# A nanobody against the RelE toxin

The target is the addiction module toxin RelE from a candidate-phylum bacterium, the toxic partner of a toxin-antitoxin pair.

Target sequence: MDLIDCGNDLILSDLKRLKKLKSLKEDLKKYFNYHQNQARNGGNLSCQIATNQGFKICKQRVGTSNPKMSPSEGCRLWFVITQDGYYVKCLLYSAKEEKKFPKRKCFDAVYCKLSEFLDR

Starting binder, a 118-residue nanobody: QVQLVESGGGLVQAGGSLRLSCAASRSISNISYMGWYRQAPGKQRELVADIFIDGDTAYADSVKGRFTIARDNAKNTAYLQMNSLKPEDTAVYYCNALRYSSGPENLWGQGTQVTVSS

Modelled complex:
């Protein structure tokens, strides 16, 4: 399955909050390529945690290159893959912010962003 | 229109057990989260236990070791097994579910009374 990267429009405020992670936009591009490769080789992405009406909900640990951080130290990216192959980044936060992002809040945010994307 | 329906409440002696059930009014899918909340008179509604579609669970400290949440994904039903009940557990218990259909939906039941006598 070929994915369509929908860009960063839904996570701009998250990127602004995380501006000290200077390479983060480029790191997210690398993770899109990684997920694209998994999708082309068939099966589910390793980061998939749920399916909802054919939408695949994924949570990826994101390492950064500048500053250099491992996936566990870096960020958490929540994204959706739609049935049509749209790759929709919904929520991004750092490992330091984890206490502010309980899982229920993350699902709620993802659902709101998916609704916003589908309404455009 | 989907509604959540709680059942299994009632009057029980301290040390007793009850099992609450929460089910949708009709068959539904796409429920990523189910949780039990409670509200005693004059108090704020508080989380008791919750469970996600991937099986991840959490419990309030006041109920750990006494209450167990479980989920039947085929029936979209959540169960709260309440053991070693105390008078402090007396409250109206509400079921909550988070799903996506034509948009995000946050569903609440009407509540079921649990009364624990000493």
């Amino acid at each position: 399955m070929d994915l369509i990267d929908c860009g960063n429009d839904l996570i701009l405020s998250d990127l602004k909050r995380l501006k000290k992670l200077k390479s983060l936009k480029e790191d997210l591009k690398k993770y899109f390529n990684y997920h694209q490769n998994q999708a082309r080789n068939g099966g589910n992405l390793s980061c998939q945690i749920a399916t909802n009406q054919g939408f695949k909900i994924c949570k990826q640990r994101v390492g950064t290159s500048n500053p250099k951080m491992s996936p566990s130290e870096g960020c958490r990216l929540w994204f959706v893959i739609t049935q049509d192959g749209y790759y929709v980044k919904c929520l991004l936060y750092s490992a330091k912010e984890e206490k502010k992002f309980p899982k229920r809040k993350c699902f709620d945010a993802v659902y709101c962003k998916l609704s916003e994307f589908l309404d455009r | 229109q989907v509604q959540l329906v709680e059942s299994g409440g009632g009057l029980v002696q301290a040390g007793g057990s009850l099992r609450l059930s929460c089910a949708a009014s009709r068959s539904i899918s796409n429920i990523s989260y189910m949780g039990w909340y409670r509200q005693a008179p004059g108090k704020q509604r508080e989380l008791v236990a919750d469970i996600f579609i991937d099986g991840d669970t959490a419990y309030a400290d006041s109920v750990k070791g006494r209450f167990t949440i479980a989920r039947d994904n085929a029936k979209n039903t959540a169960y709260l097994q309440m053991n070693s009940l105390k008078p402090e557990d007396t409250a109206v218990y509400y079921c909550n579910a988070l799903r996506y259909s034509s948009g995000p939906e946050n569903l609440w039941g009407q509540g079921t009374q649990v009364t624990v006598s000493s």

The site combined a helical stretch of the target, from K103 to L118, with nearby strands and the loop at Q53. It offered charged side chains (K103, R104, D108) beside aromatic ones (F55, F107, Y111). Numbering is sequential along each chain and follows no antibody scheme.

Every structure and binding outcome here came from computed predictions of the interface, and none was measured.

## The CDR loops around target N52 and Y111

The binder bearing N30T/N96D was predicted to stick to the target less well than the starting design. Binder N30, in CDR1, had rested against target N52 and Q53, while N96, in CDR3, had hydrogen-bonded to target R104. An aspartate might seem a natural partner for that arginine, but the candidate could not be placed reliably on the target. Neither mutation could be blamed individually, and both were dropped.

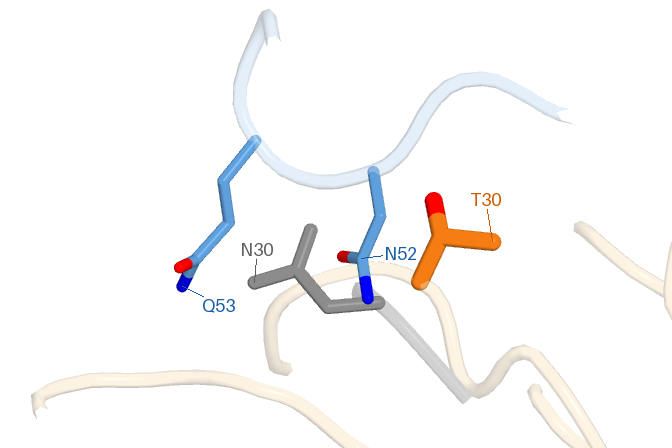
N30T near target N52 and Q53, with the old side chain in gray, the new one in orange and target residues in blue. Here and below, any dashes link polar atoms that lie close in one sampled model; only those that persist from model to model count as bonds in the text.

S32A was favorable in the prediction and became the best design so far. The CDR1 serine had lain against target F107 and Y111 and hydrogen-bonded to the tyrosine. Alanine gave up that bond but kept both ring contacts, while binder P104 lost touch with target C112. This aromatic surface probably suited a nonpolar neighbor better than a hydroxyl, which is costly to strip of water.

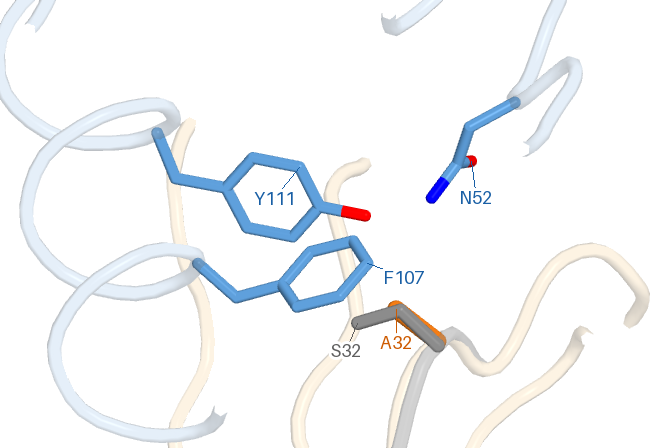
S32A with target N52, F107 and Y111.

Under I53L, predicted affinity went down. The CDR2 isoleucine had only grazed target A50 and T51, yet its isomer left the model without a dependable binding position. So little contact did not explain the loss, though moving the side chain's branch point may have disturbed the loop. I53 stayed.

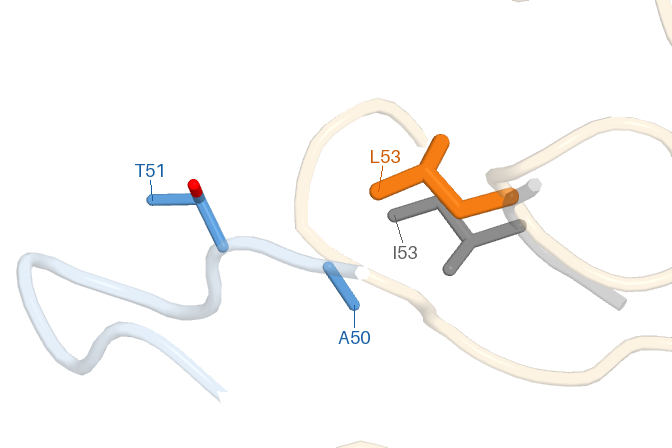
I53L with target A50 and T51.

When introduced into this binder, Y100I had little effect on predicted binding. The CDR3 tyrosine had spread across target F55, Y111, L114, S115 and L118, whereas isoleucine reached only Y111. Binder L98 and N106 also lost contact with target R104, but binder Y33 gained hydrogen bonds to target R104 and D108 and a contact with F107. These shifts may have offset one another, and Y100 was retained.

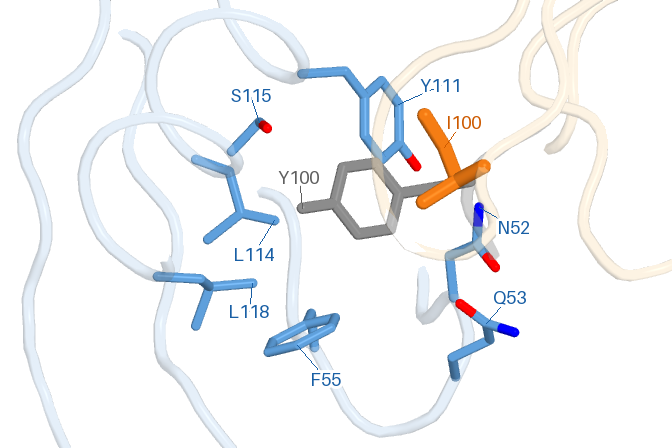
Y100I with target N52, Q53, F55, Y111, L114, S115 and L118.

## Around target K103, R104 and Q53

Following Y33Q, predicted binding was sharply reduced. The CDR1 tyrosine had lain against target R104, and with glutamine no credible complex emerged. An aromatic ring offers arginine a broad face and a chance of cation-π attraction, which a flexible amide presumably could not replace. The mutation was discarded.

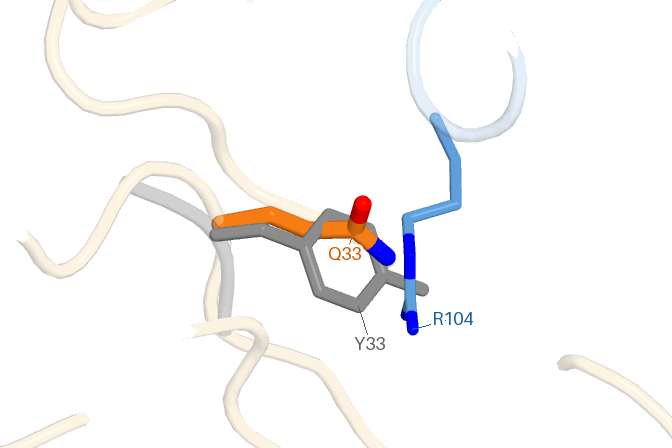
Y33Q laid onto the earlier design's pose, with target R104.

S101G rendered the binder neither more nor less potent in the prediction. This CDR3 position only brushed target Q53, whether as serine or glycine, and a new contact between binder P104 and target S115 made no evident difference. The hydroxyl seemed to contribute little, and the best design so far was unchanged.

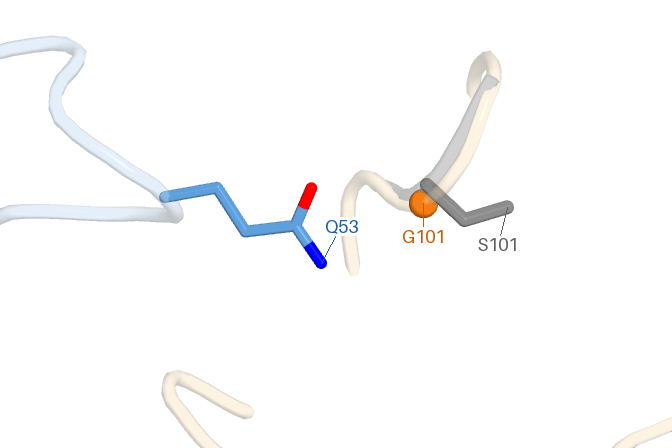
S101G with target Q53.

The binder bearing D54L/Y100I was predicted to stick far less well than the best design so far, and its position on the target was uncertain. Binder D54, in CDR2, had formed a salt bridge with target K103, which leucine cannot do, and Y100 had covered the patch around target F55 and Y111. Since Y100I alone had been tolerated in the same design, losing the aspartate was the likelier cause, although D54L was never tested separately. Neither mutation was kept.

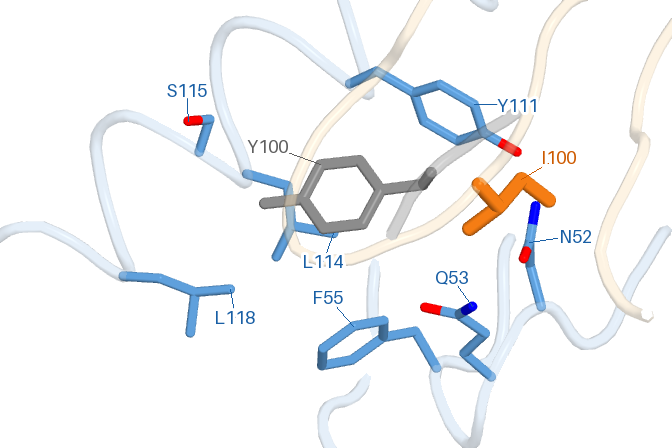
Y100I from the D54L/Y100I candidate, laid onto the earlier design's pose, with target N52, Q53, F55, Y111, L114, S115 and L118.

## The target helix from F107 to S115

A32L was strongly favorable in the prediction and was carried forward. Leucine kept alanine's contacts with target F107 and Y111 and extended to N52, plausibly filling more of the space beside the rings. Its neighbor on the binder, Y33, gained hydrogen bonds to target R104 and D108 and a contact with F107. Meanwhile, binder N30 stopped resting on target N52, and binder L98 drew away from target R104 and Y111. The benefit may therefore have involved a resettling of the whole interface.

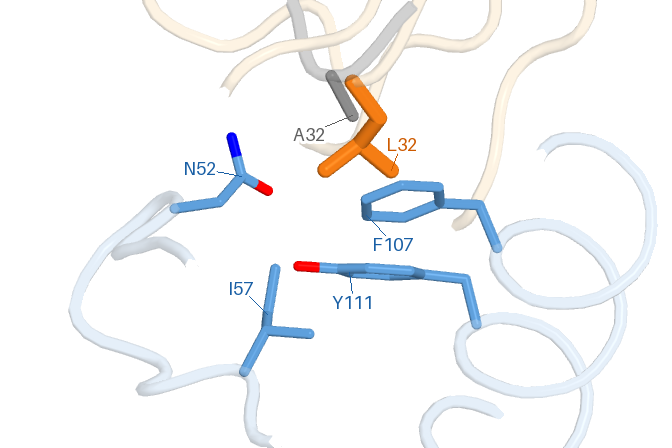
A32L with target N52, I57, F107 and Y111.

Under P104A, predicted affinity held steady. The CDR3 proline had leaned on target S115, whereas alanine just skimmed Y111. Neither that contact nor proline's rigidity appeared essential, and the candidate was not adopted.

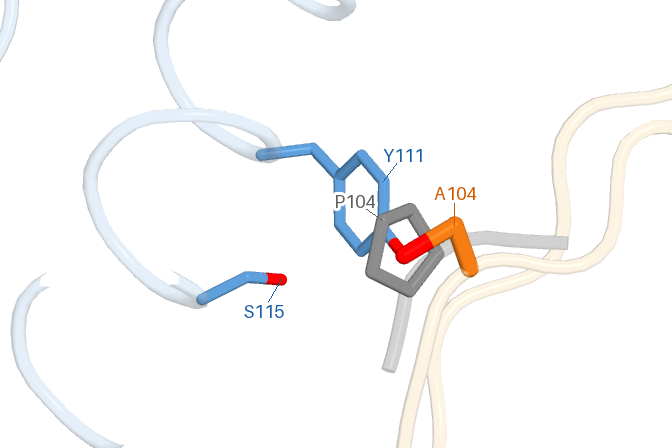
P104A with target Y111 and S115.

When introduced together, P104A/N106K improved predicted binding and gave the new best design so far. Binder N106, in CDR3, had by then no consistent partner, while lysine formed a salt bridge with target D108. A104 lightly touched target Y111 and S115, and binder N30 lost a backbone hydrogen bond to target N52. Because P104A alone had been neutral, the new charge pair was the likely source of the gain, though it may have relied on the alanine nearby.

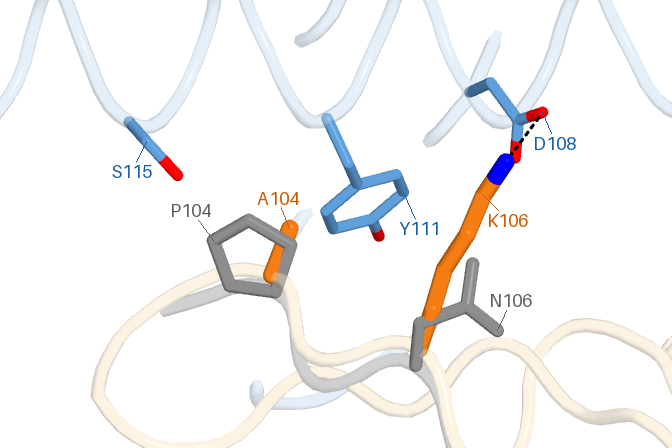
P104A/N106K with target D108, Y111 and S115.

Following Y100Q, predicted binding was reduced. In this background the tyrosine had contacted target Q53, F55 and Y111. Glutamine kept only Y111, and a new backbone hydrogen bond from binder A104 to target S115 did not compensate. Isoleucine had been tolerated earlier with a similarly short reach, so the polarity of glutamine may have mattered more than its size, although the backgrounds differed. Y100 stayed.

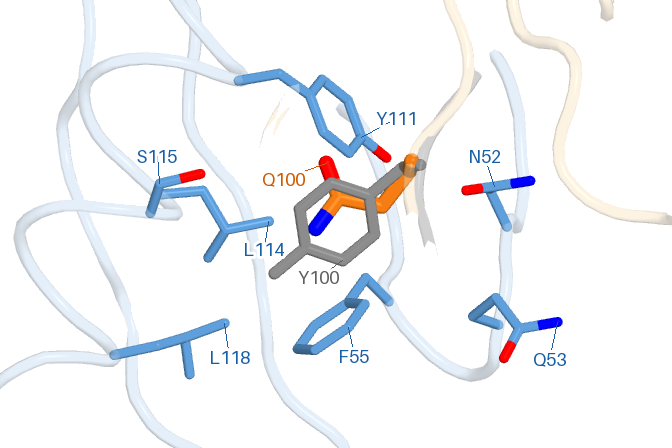
Y100Q with target N52, Q53, F55, Y111, L114, S115 and L118.

L32A left the binder about as potent as before in the prediction, despite reversing a large earlier gain. Alanine lost target N52 but still met F107 and Y111. Elsewhere, binder I53 reached target A50, L98 reached target Y111 and Y100 reached target L114. With A104 and K106 present, the interface could apparently make up for the smaller side chain, so leucine's advantage seemed to depend on context. L32 was retained.

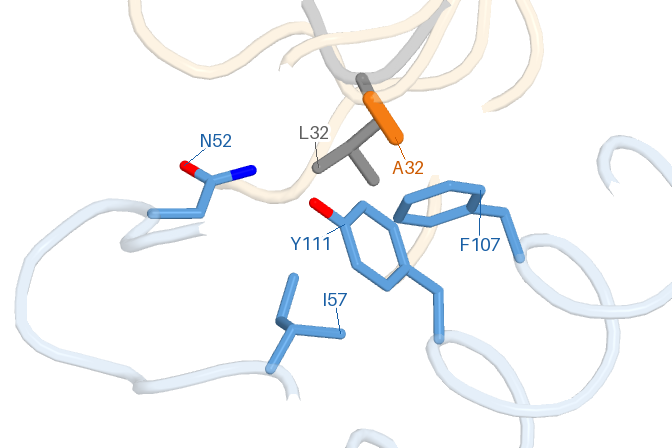
L32A with target N52, I57, F107 and Y111.

## The rim and CDR2

The binder bearing S102G was predicted to stick about as well as the best design so far. Neither serine nor glycine at this CDR3 position made lasting contact with the target, so there was little to gain or lose. The serine remained.

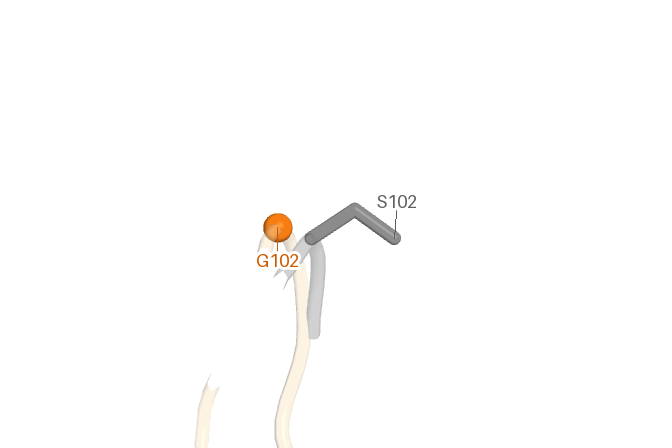
S102G, with no target residue close enough to be drawn.

A58D had essentially no predicted effect and was not kept. The CDR2 alanine had no regular contact with the target, and aspartate came only to the fringe of target K103, without a salt bridge. Binder D54 and D56 already paired with that lysine, which may have left little for another acid to add.

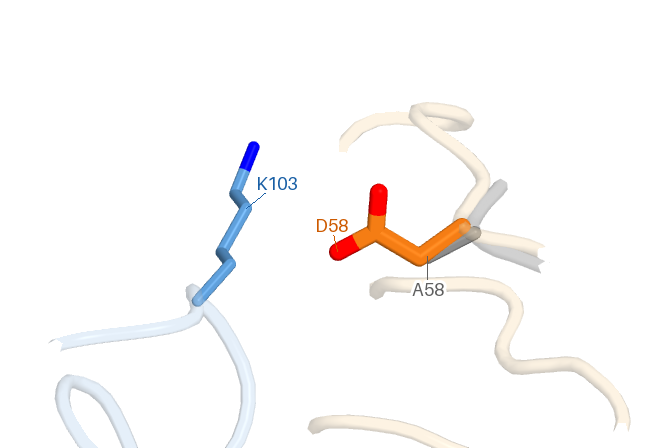
A58D with target K103.

Under I53V, predicted affinity went down. Isoleucine now sat against target F107. Valine kept that contact and added target A50, and binder Y100 gained target L114, so the contacts did not account for the decline. With both leucine and valine faring worse, the exact shape of isoleucine seemed to matter, and it was retained.

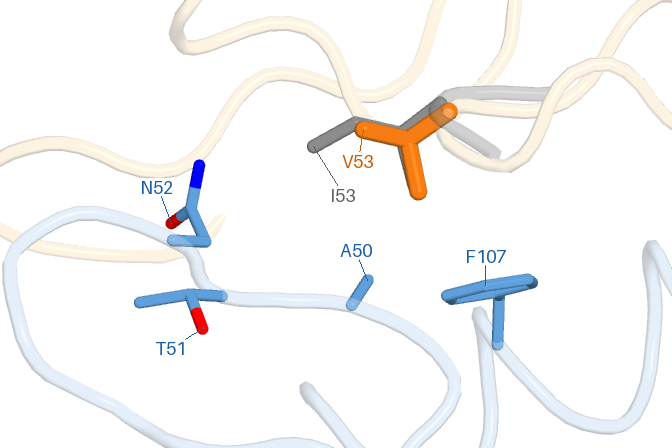
I53V with target A50, T51, N52 and F107.

## CDR3 at target R104 and D108, and the flanking loops

When introduced into this binder, N96W severely impaired predicted binding. The asparagine at the base of CDR3 had hydrogen-bonded to target R104, and the tryptophan candidate had no trustworthy docked position. The large ring probably crowded the arginine's surroundings while removing its partner. The earlier candidate containing N96D had also lost ground, consistent with a preference for a small neutral amide, and N96 stayed.

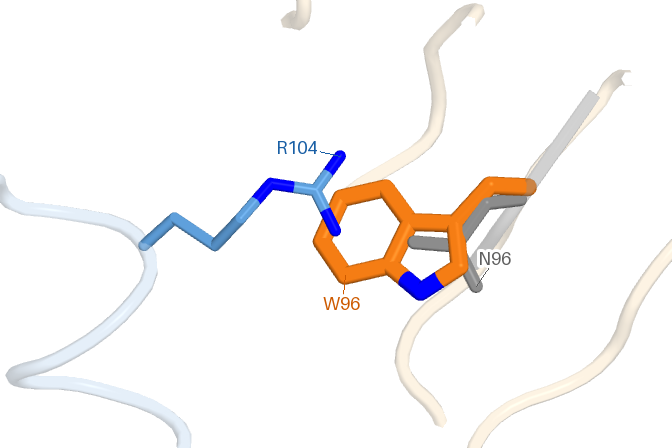
N96W laid onto the earlier design's pose, with target R104.

Following L32A/A58D, predicted binding was largely unaltered, as with each mutation alone. A32 again kept target F107 and Y111 but lost N52, and D58 only brushed target P102. Binder N30 traded its contact with target Q53 for a backbone hydrogen bond to N52, while binder I53 and L98 picked up target A50 and Y111, respectively. The changes appeared to balance, and the pair was set aside.

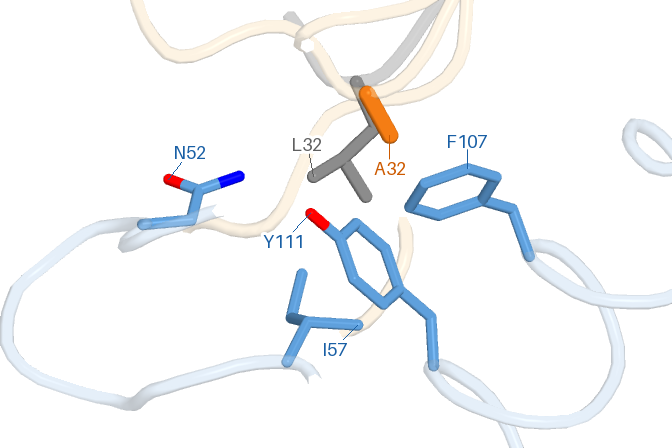
L32A from the L32A/A58D candidate, with target N52, I57, F107 and Y111.

L98R rendered the binder far less potent in the prediction. The CDR3 leucine had nestled against target F107. Arginine gave that up for a salt bridge with target D108 and contact with Y111, while binder Y100 reached target L114 and A104 made a backbone hydrogen bond to target Y111. These additions probably could not repay the loss of nonpolar cover on F107 and the cost of placing a positive charge near target R104 and binder K106. The mutation was rejected.

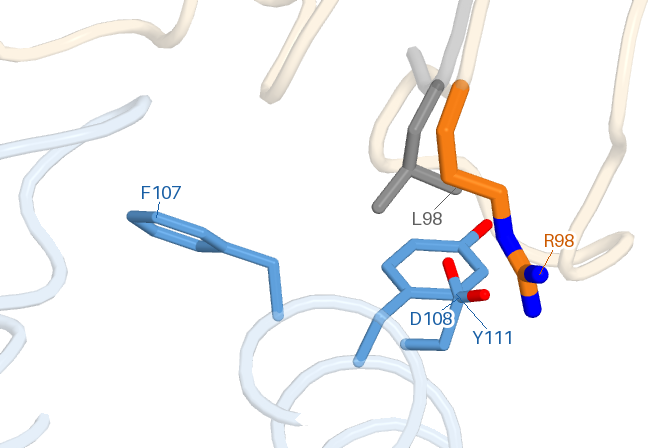
L98R with target F107, D108 and Y111.

## What the target wants

The best design overall carried S32L/P104A/N106K. Its modelled interface was confident, and it was predicted to bind far better than the starting nanobody.

Final sequence: QVQLVESGGGLVQAGGSLRLSCAASRSISNILYMGWYRQAPGKQRELVADIFIDGDTAYADSVKGRFTIARDNAKNTAYLQMNSLKPEDTAVYYCNALRYSSGAEKLWGQGTQVTVSS

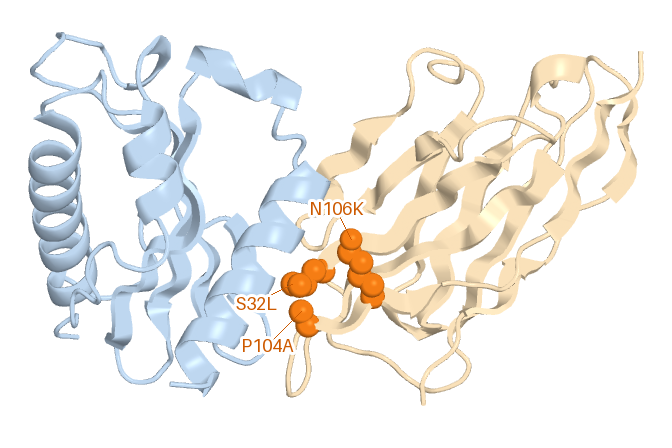
The whole final complex, with the target in pale blue, the binder in pale orange and side chains that differ from the start as orange spheres.

The predictions favored nonpolar cover over target F107 and Y111. On the binder, that meant leucine at 98, isoleucine specifically at 53 and a nonpolar residue at 32, where leucine helped greatly at first but alanine later did about as well. Binder F52 also lay against F107, though it was never varied. Position 100 favored a hydrophobic side chain, with tyrosine reaching target Q53, F55 and Y111.

Around that patch, the models favored a fitting partner for each target charge. Target K103 paired with binder D54 and D56, and target D108 with binder K106 and the hydroxyl of Y33. Target R104 was held by binder Y33 and N96, along with the untested Y37 and D50.

The predictions argued against removing the ring at binder position 33, adding bulk at 96, making 100 polar and, probably, removing the acid at 54. Mutations at 58, 101, 102 and 104 made little difference on their own. A new salt bridge to target D108 accompanied a predicted gain when it came from the unengaged position 106, but a large loss when it came from 98 at the expense of hydrophobic contact.